The target is YdaS, the antitoxin of the YdaST toxin-antitoxin system of Enterobacteriaceae. The site is a helical surface where alanines and leucines lie among charged side chains, and the binder is a nanobody.

Target sequence: MTLEDDKKAALKLAGHALYGERWQTELGRELGLSDGRRIRQWLSGDRNIPEGVMKDISRLLAEKKLEIERVIAGFPQIPD

Starting nanobody: QVQLVESGGGLVQAGGSLRLSCAASGSGSSINIMGWYRQAPGKQRELVATILRSGDPTYADSVKGRFTISRDNAKNTVYLQMNSLKPEDTAVYYCRHITLEDYRLRFYWGQGTQVTVSS

The predicted pose of the binder on its target:
Amino acid sequence: MTLEDDKKAALKLAGHALYGERWQTELGRELGLSDGRRIRQWLSGDRNIPEGVMKDISRLLAEKKLEIERVIAGFPQIPD
Amino acid sequence: QVQLVESGGGLVQAGGSLRLSCAASGSGSSINIMGWYRQAPGKQRELVATILRSGDPTYADSVKGRFTISRDNAKNTVYLQMNSLKPEDTAVYYCRHITLEDYRLRFYWGQGTQVTVSS
């Protein structure tokens, strides 16, 4: 079982990597939430982070990796 | 593969100070959160403090004002300065490292270092 504090730390780390500074709003939208309120509840500890959310975040990271790899493969050669 | 090595634990009288260190080796990622947990005999492991790469810390209420977490990003090392120690701080202290490596989350524990505070 993952400690709840580990889930909070992982959520922050992944959120920033996926969406930058406005990650709470953007992740909320991606998860079908209208804003970042539920995310703030998870970070405060008012609610535990569901395991399904942790799985969704893992999927989003994997998808982001594939997106970046595709961009790199097509990236123009930089003149010296 | 990240390996975490703690140091700085020991026996100290109440009111004293200790400084814990945890060096991370083998890490290929600077995207991480470092922290400290502790476990006293017969109790559940609990969070003590965390620190972002930016230096932004969080603390458990029981240690606020007495403990200071810091990090040296160049050395991949996290520190815990523990002042005004109390017998209730007696525990095994574990370094915790959460990283994002190749877009995957990785979770690491150190082996732990004993802190004993005598009255």
């Amino acid at each position: 079982m993952t400690l709840e504090d580990d889930k909070k730390a992982a959520l922050k780390l992944a959120g920033h990597a996926l969406y930058g500074e406005r990650w709470q709003t953007e992740l909320g939208r991606e998860l079908g939430l209208s804003d970042g309120r539920r995310i703030r509840q998870w970070l405060s500890g008012d609610r535990n982070i569901p395991e399904g959310v942790m799985k969704d975040i893992s999927r989003l990271l994997a998808e982001k990796k594939l997106e970046i790899e595709r961009v790199i493969a097509g990236f123009p050669q930089i003149p010296d | 593969q990240v390996q975490l090595v703690e140091s700085g634990g020991g026996l100290v009288q109440a009111g004293g100070s200790l400084r814990l260190s945890c060096a991370a080796s083998g890490s290929g990622s600077s995207i991480n959160i470092m922290g400290w947990y502790r476990q006293a005999p017969g109790k559940q492991r609990e969070l003590v403090a965390t620190i972002l790469r930016s230096g932004d810390p969080t603390y458990a209420d029981s240690v606020k004002g007495r403990f200071t977490i810091s990090r040296d990003n160049a050395k991949n090392t996290v520190y815990l300065q523990m002042n005004s120690l109390k017998p209730e701080d007696t525990a095994v202290y574990y370094c915790r490292h959460i990283t994002l490596e190749d877009y995957r989350l990785r979770f690491y524990w150190g082996q732990g270092t004993q802190v004993t505070v005598s009255s």

None of these binders has been made or tested, so structures and binding outcomes alike are computed. Residues are numbered sequentially along each chain, without an antibody numbering scheme. Each mutant is built on the best design so far, called the template, and compared with it.

## Mutant 1: L100I

Would the nanobody bind better or worse after L100I?

Prediction: Better. In CDR3, Leu100 rests against the target's Leu13 and Leu61. Isoleucine keeps both and adds Ala14, so branching nearer the backbone seems to suit this nonpolar patch. Elsewhere, the binder's Gln44, Ile98 and Phe107 gain contact with the target's Met1, Ala10 and Asp6, respectively, while binder Leu105 loses target Leu61. L100I enters the template.

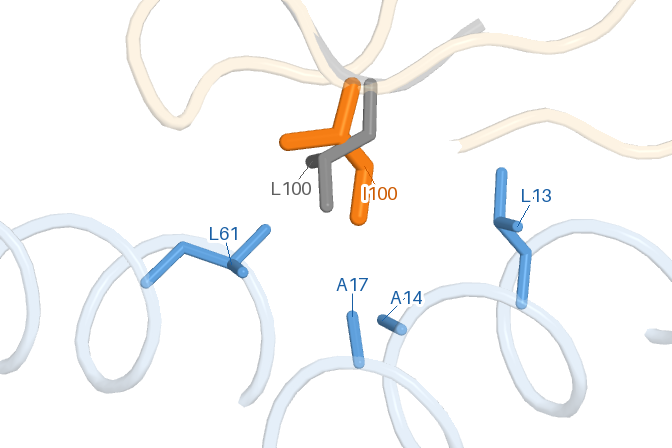
L100I beside target Leu13, Ala14, Ala17 and Leu61, with the old side chain gray, the new one orange and target residues blue. Each close-up shows one of several predicted models, with close polar atoms joined by dashes; the text follows the consensus of the predictions, so the two can differ.

## Mutant 2: I33F and T58A

How do I33F and T58A affect recognition of the target?

Prediction: Recognition suffers badly. Ile33 in CDR1 touches the target's Ala9 and Leu13, whereas phenylalanine keeps only Ala9. In CDR2, alanine gives up Thr58's faint contact with target Lys12, which binder Leu52 also loses. The ring may fit poorly beside Leu13, but either substitution could be responsible.

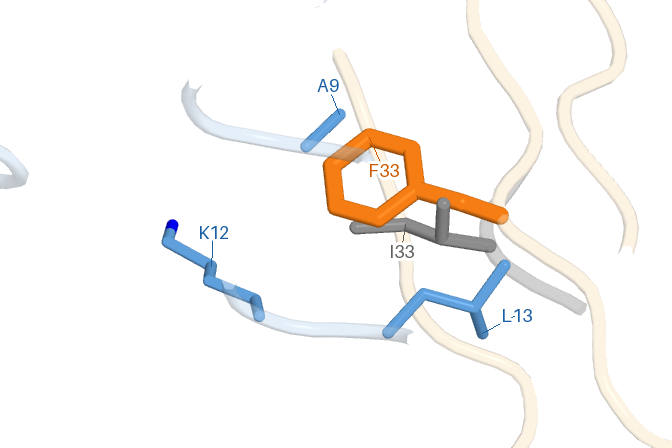
I33F with target Ala9, Lys12 and Leu13.

## Mutant 3: L52F and Y103R

If the L52F and Y103R mutant were built, would it beat the template?

Prediction: Probably not; it would fall far short. Leu52 in CDR2 lies against the target's Lys12, Leu13 and His16, and Tyr103 in CDR3 against Lys64 and Lys65. The mutant has no reliable placement, so its contacts are unknown. Arginine may be repelled by the lysines, and phenylalanine may crowd its neighbours.

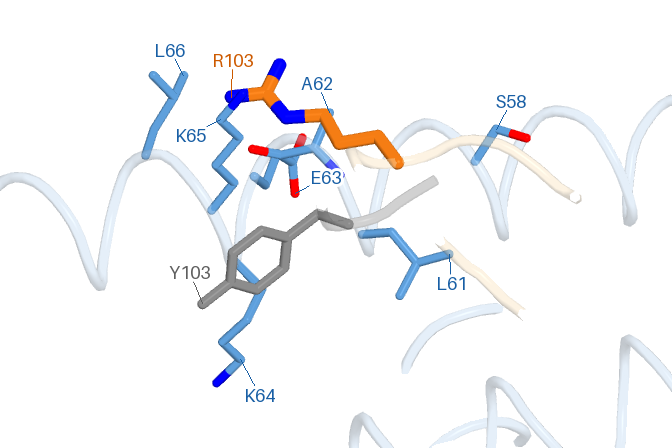
Y103R, overlaid on the template's pose, with target Ser58 and Leu61 through Leu66.

## Mutant 4: I100Y

How does binding shift, if at all, with I100Y?

Prediction: It shifts sharply downward. Ile100 nestles among the target's Leu13, Ala14 and Leu61, but with tyrosine no convincing complex emerges. A spot that accepts leucine and isoleucine probably cannot accommodate a large ring with a polar tip.

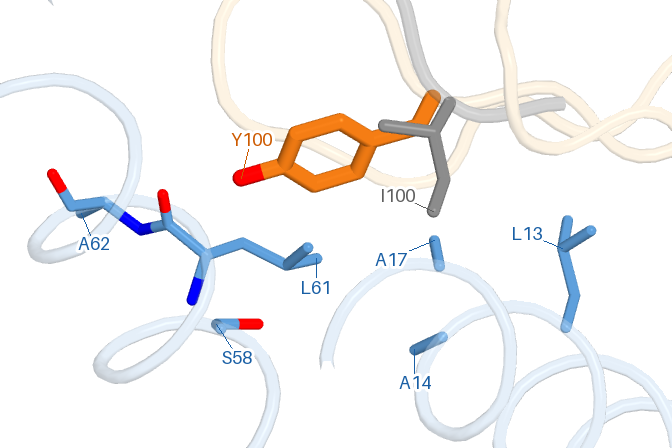
I100Y, overlaid on the template's pose, with target Leu13, Ala14, Ala17, Ser58, Leu61 and Ala62.

## Mutant 5: I100V and Y103S

What do I100V and Y103S do to affinity?

Prediction: They lower it greatly, leaving the binder's position uncertain. Valine offers one carbon fewer to the target's Leu13, Ala14 and Leu61, and serine removes the ring that lies along Lys64 and Lys65. Lost nonpolar surface is a plausible cause, though the two effects cannot be separated.

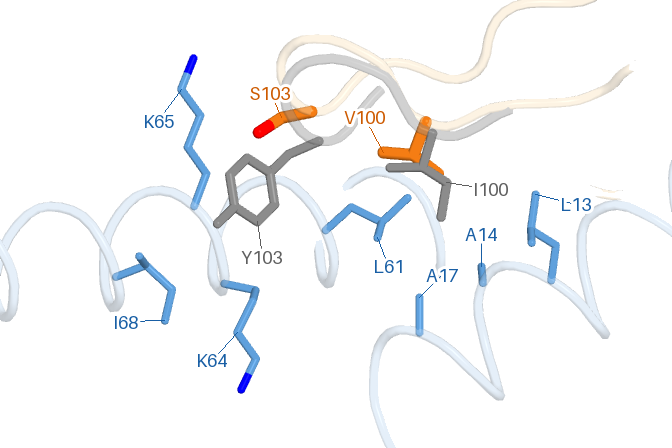
Y103S and I100V, overlaid on the template's pose, with target Leu13, Ala14, Ala17, Leu61, Lys64, Lys65 and Ile68.

## Mutant 6: R96G and D102T

Is binding lost with R96G and D102T?

Prediction: Yes, it declines steeply, and no dependable pose remains. The template's CDR3 makes two salt bridges, from Arg96 to target Asp6 and from Asp102 to target Lys65. Neither replacement carries a charge, which suggests that at least one bridge matters, although glycine could also loosen the loop.

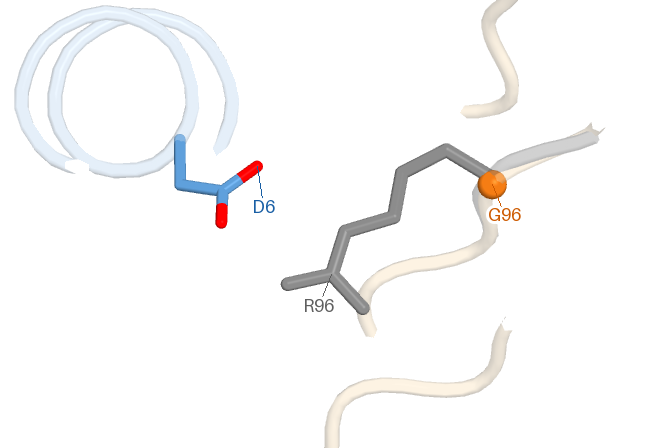
R96G, overlaid on the template's pose, with target Asp6.

## Mutant 7: L52V and R96Y

Is binding stronger or weaker after L52V and R96Y?

Prediction: Much weaker, apparently, with no settled docking position. Valine has less reach than Leu52 toward the target's Lys12, Leu13 and His16, and tyrosine cannot reproduce Arg96's salt bridge to target Asp6. The missing charge is again a suspect, though it is not isolated.

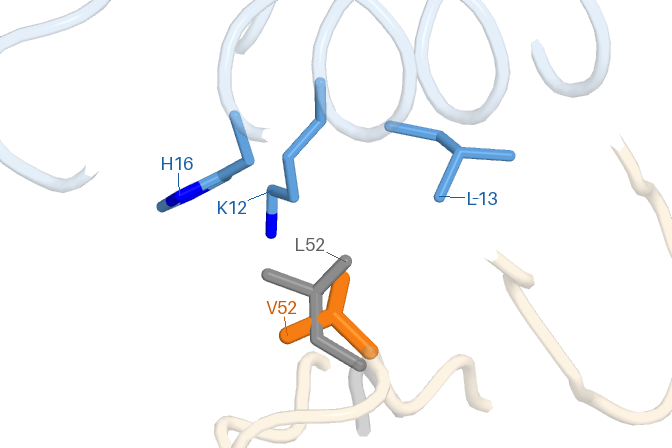
L52V, overlaid on the template's pose, with target Lys12, Leu13 and His16.

## Mutant 8: L52Y

What is the effect of L52Y on recognition?

Prediction: Recognition is much poorer. Tyrosine keeps leucine's contacts with the target's Leu13 and His16 but loses Lys12. Farther away, the binder's Tyr37, Gln44 and Ile98 part from the target's Thr2, Met1 and Ala10, respectively. These scattered losses suggest that the ring nudges the whole nanobody out of position.

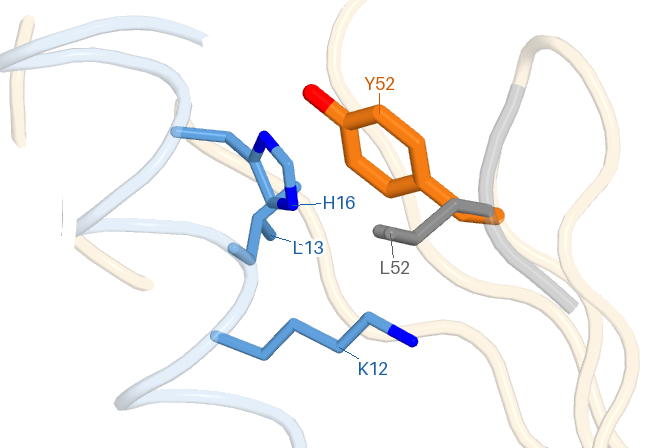
L52Y with target Lys12, Leu13 and His16.

## Mutant 9: I31L and T58D

Would a mutant carrying I31L and T58D outperform the template?

Prediction: Most likely, yes. Thr58 only grazes the target's Lys12, while aspartate forms a salt bridge with it, and binder Leu52 loses its contact with that lysine. In CDR1, Leu31 touches target Leu13 more lightly than isoleucine does. The new charge pair is the likelier explanation, but the substitutions come together, and both join the template.

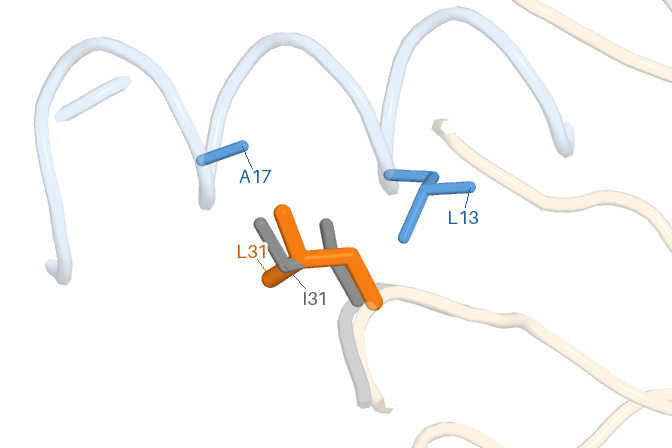
I31L with target Leu13 and Ala17.

## Mutant 10: I100S and Y103Q

Which way, if either, does binding move with I100S and Y103Q?

Prediction: Far downward, with no trustworthy pose. Ile100 covers the target's Leu13, Ala14 and Leu61, and Tyr103 now meets Ile68 as well as Lys64 and Lys65. Smaller, polar replacements probably leave these nonpolar surfaces, including the lysines' carbon chains, poorly covered.

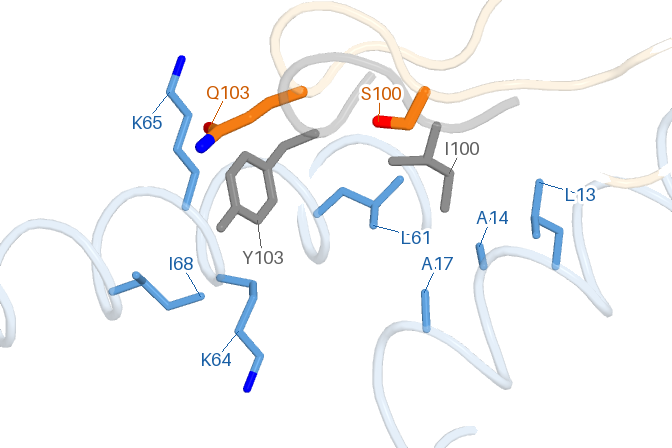
Y103Q and I100S, overlaid on the template's pose, with target Leu13, Ala14, Ala17, Leu61, Lys64, Lys65 and Ile68.

## Mutant 11: L105F

What does L105F do to affinity?

Prediction: It lowers it substantially. Leu105 in CDR3 sits against the target's Ala10, whereas the phenylalanine mutant cannot be placed with confidence. The side chain stays nonpolar, and the contacts do not explain so large a drop in this template.

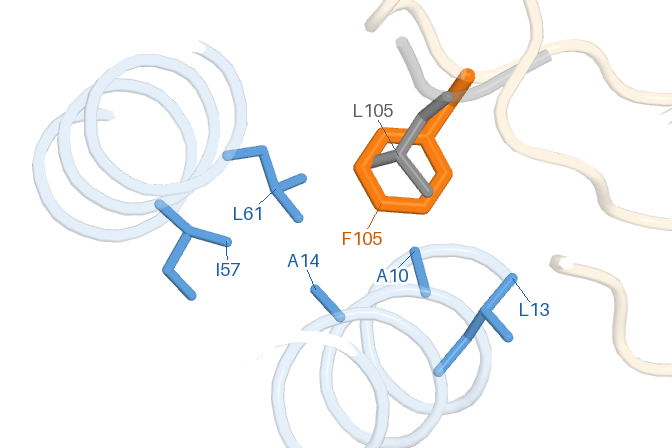
L105F with target Ala10, Leu13, Ala14, Ile57 and Leu61.

## Mutant 12: L31F and F107L

Do L31F and F107L cost any binding?

Prediction: Yes, a great deal, and the arrangement of the complex becomes unclear. Leu31 only brushes target Leu13, while Phe107 in CDR3 lies on the target's Asp6 and Ala10. Losing that broad ring may matter, as may the extra bulk in CDR1.

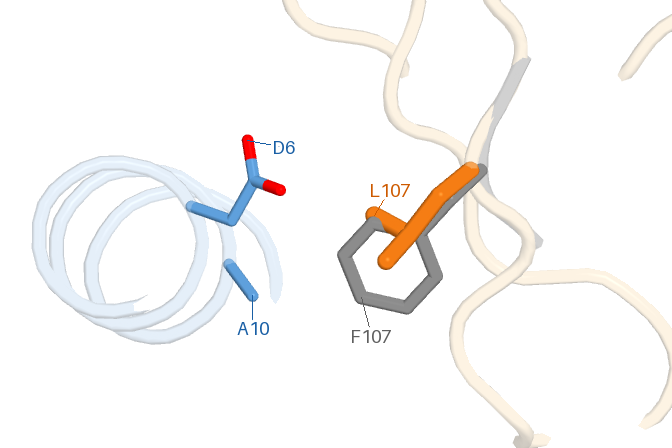
F107L, overlaid on the template's pose, with target Asp6 and Ala10.

## Mutant 13: I98Y

Would the nanobody hold the target better or worse after I98Y?

Prediction: Far worse, it seems. Ile98 in CDR3 makes light contact with the target's Asp6, Ala9, Ala10 and Leu13, and tyrosine yields no credible pose. Light contact need not mean spare room: this residue faces the helix closely and probably lacks space for a ring.

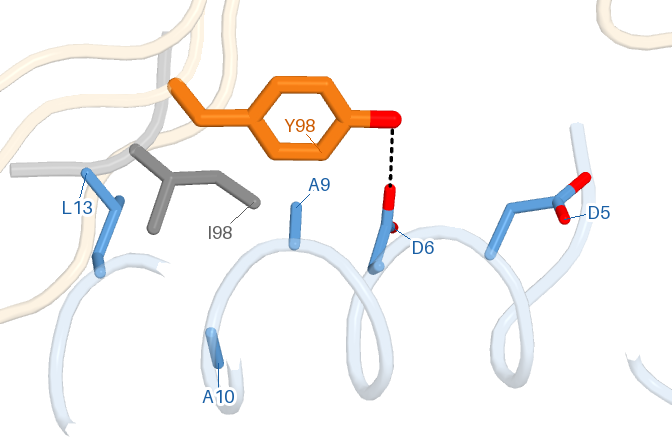
I98Y with target Asp5, Asp6, Ala9, Ala10 and Leu13.

## Mutant 14: L31P and Y103H

How well is the target recognised with L31P and Y103H?

Prediction: Much less well, with no clear binding position. Leu31 has little contact with target Leu13 to lose, but proline could distort CDR1. Histidine is smaller and more polar than Tyr103 and may cover the target's Lys64, Lys65 and Ile68 less well. Either could be the cause.

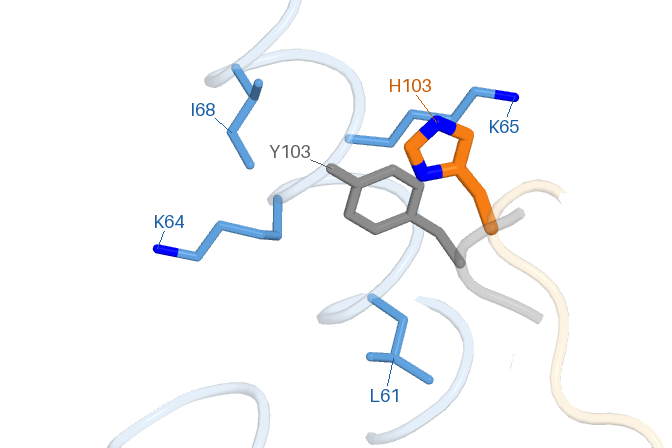
Y103H, overlaid on the template's pose, with target Leu61, Lys64, Lys65 and Ile68.

## Mutant 15: N32Y and F107M

Assuming the N32Y and F107M mutant were made, would it bind better than the template?

Prediction: Probably not; it would trail far behind, and its pose is unresolved. Tyrosine adds bulk in CDR1, where Asn32 just skims target Leu13. Flexible methionine replaces the flat Phe107 ring over the target's Asp6 and Ala10. That ring may be valuable, but it is never changed alone.

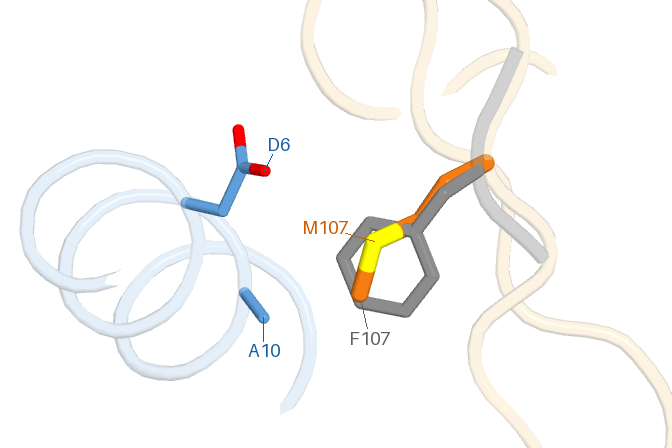
F107M, overlaid on the template's pose, with target Asp6 and Ala10.

## Mutant 16: I33V and Y103F

Does binding shift with I33V and Y103F?

Prediction: It shifts upward. Phe103 keeps tyrosine's contacts with the target's Lys64, Lys65 and Ile68, so the hydroxyl appears dispensable. Val33 keeps target Leu13 but gives up Ala9, and binder Leu52 regains target Lys12. Slightly smaller side chains may let the surfaces settle together, though neither substitution can be credited alone. Both are carried forward.

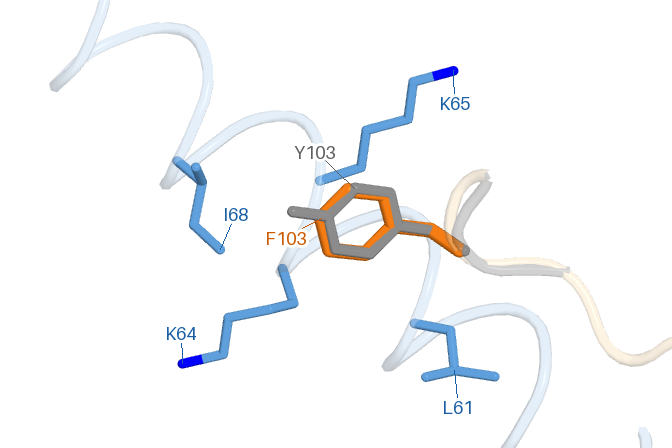
Y103F with target Leu61, Lys64, Lys65 and Ile68.

## Mutant 17: L105F

What does L105F do to affinity now that the template has Val33 and Phe103?

Prediction: It leaves it about the same. Phenylalanine keeps leucine's contact with target Ala10 and adds Ala14, Ile57 and Leu61. The binder's Leu31, Asp58 and Ile100 also gain the target's Ala17, Lys8 (a salt bridge) and Leu61, respectively, while binder Ile98 loses Ala10. The added contacts bring no predicted advantage, so Leu105 stays. The contrast with mutant 11 suggests that tolerance of this ring depends on the rest of the binder.

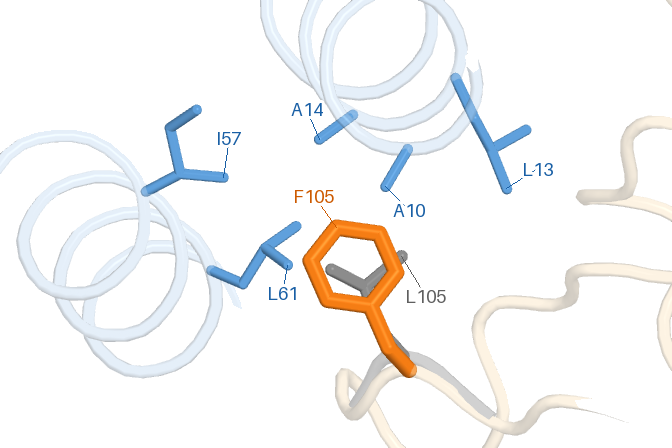
L105F in the updated template, with target Ala10, Leu13, Ala14, Ile57 and Leu61.

## The resulting design

The best design is mutant 16, which carries I31L, I33V, T58D, L100I and Y103F. It is predicted to bind far better than the starting nanobody, with moderate confidence in the modelled interface.

Final nanobody: QVQLVESGGGLVQAGGSLRLSCAASGSGSSLNVMGWYRQAPGKQRELVATILRSGDPDYADSVKGRFTISRDNAKNTVYLQMNSLKPEDTAVYYCRHITIEDFRLRFYWGQGTQVTVSS

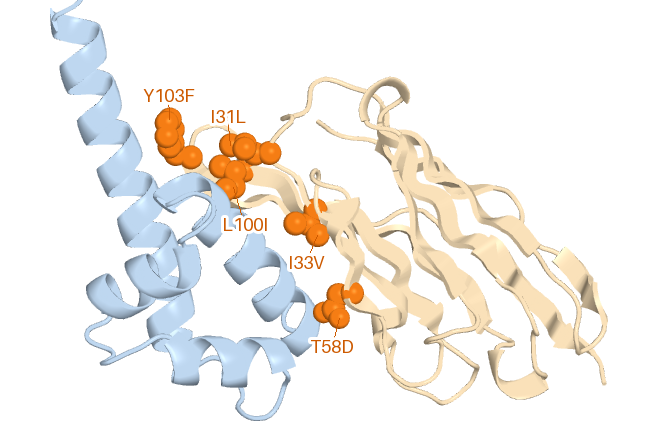
The final complex, with the target pale blue, the binder pale orange and side chains that differ from the start as orange spheres.

## What this target wants

The predictions favor medium-sized aliphatic side chains over the target's Ala10, Leu13 and Ala14, supplied by the binder's Val33, Ile98, Ile100 and Leu105. The preference for isoleucine over leucine at position 100 is the only gain traced to a single substitution. The favored design also lays aromatic rings on the target, with Phe103 along Lys64, Lys65 and Ile68, and Phe107 on Ala10.

Around this core, the predictions favor complementary charges: binder Arg96 with target Asp6, Asp58 with Lys12, and Asp102 with Lys65. Binder Leu52 also rests on Lys12. From the framework, Tyr37 hydrogen-bonds to target Asp6, Leu47 meets Asp5 and Trp109 meets Met1, though none of these three is varied.

The clearest thing to avoid is tyrosine at binder position 52, 98 or 100, each of which alone sharply weakens predicted binding. Paired substitutions also argue, less directly, against removing Arg96, shrinking Ile100, putting arginine, serine, glutamine or histidine at 103, or giving up the ring at 107. Phenylalanine at 105 is at best neutral in the predictions, even when it touches more of the target.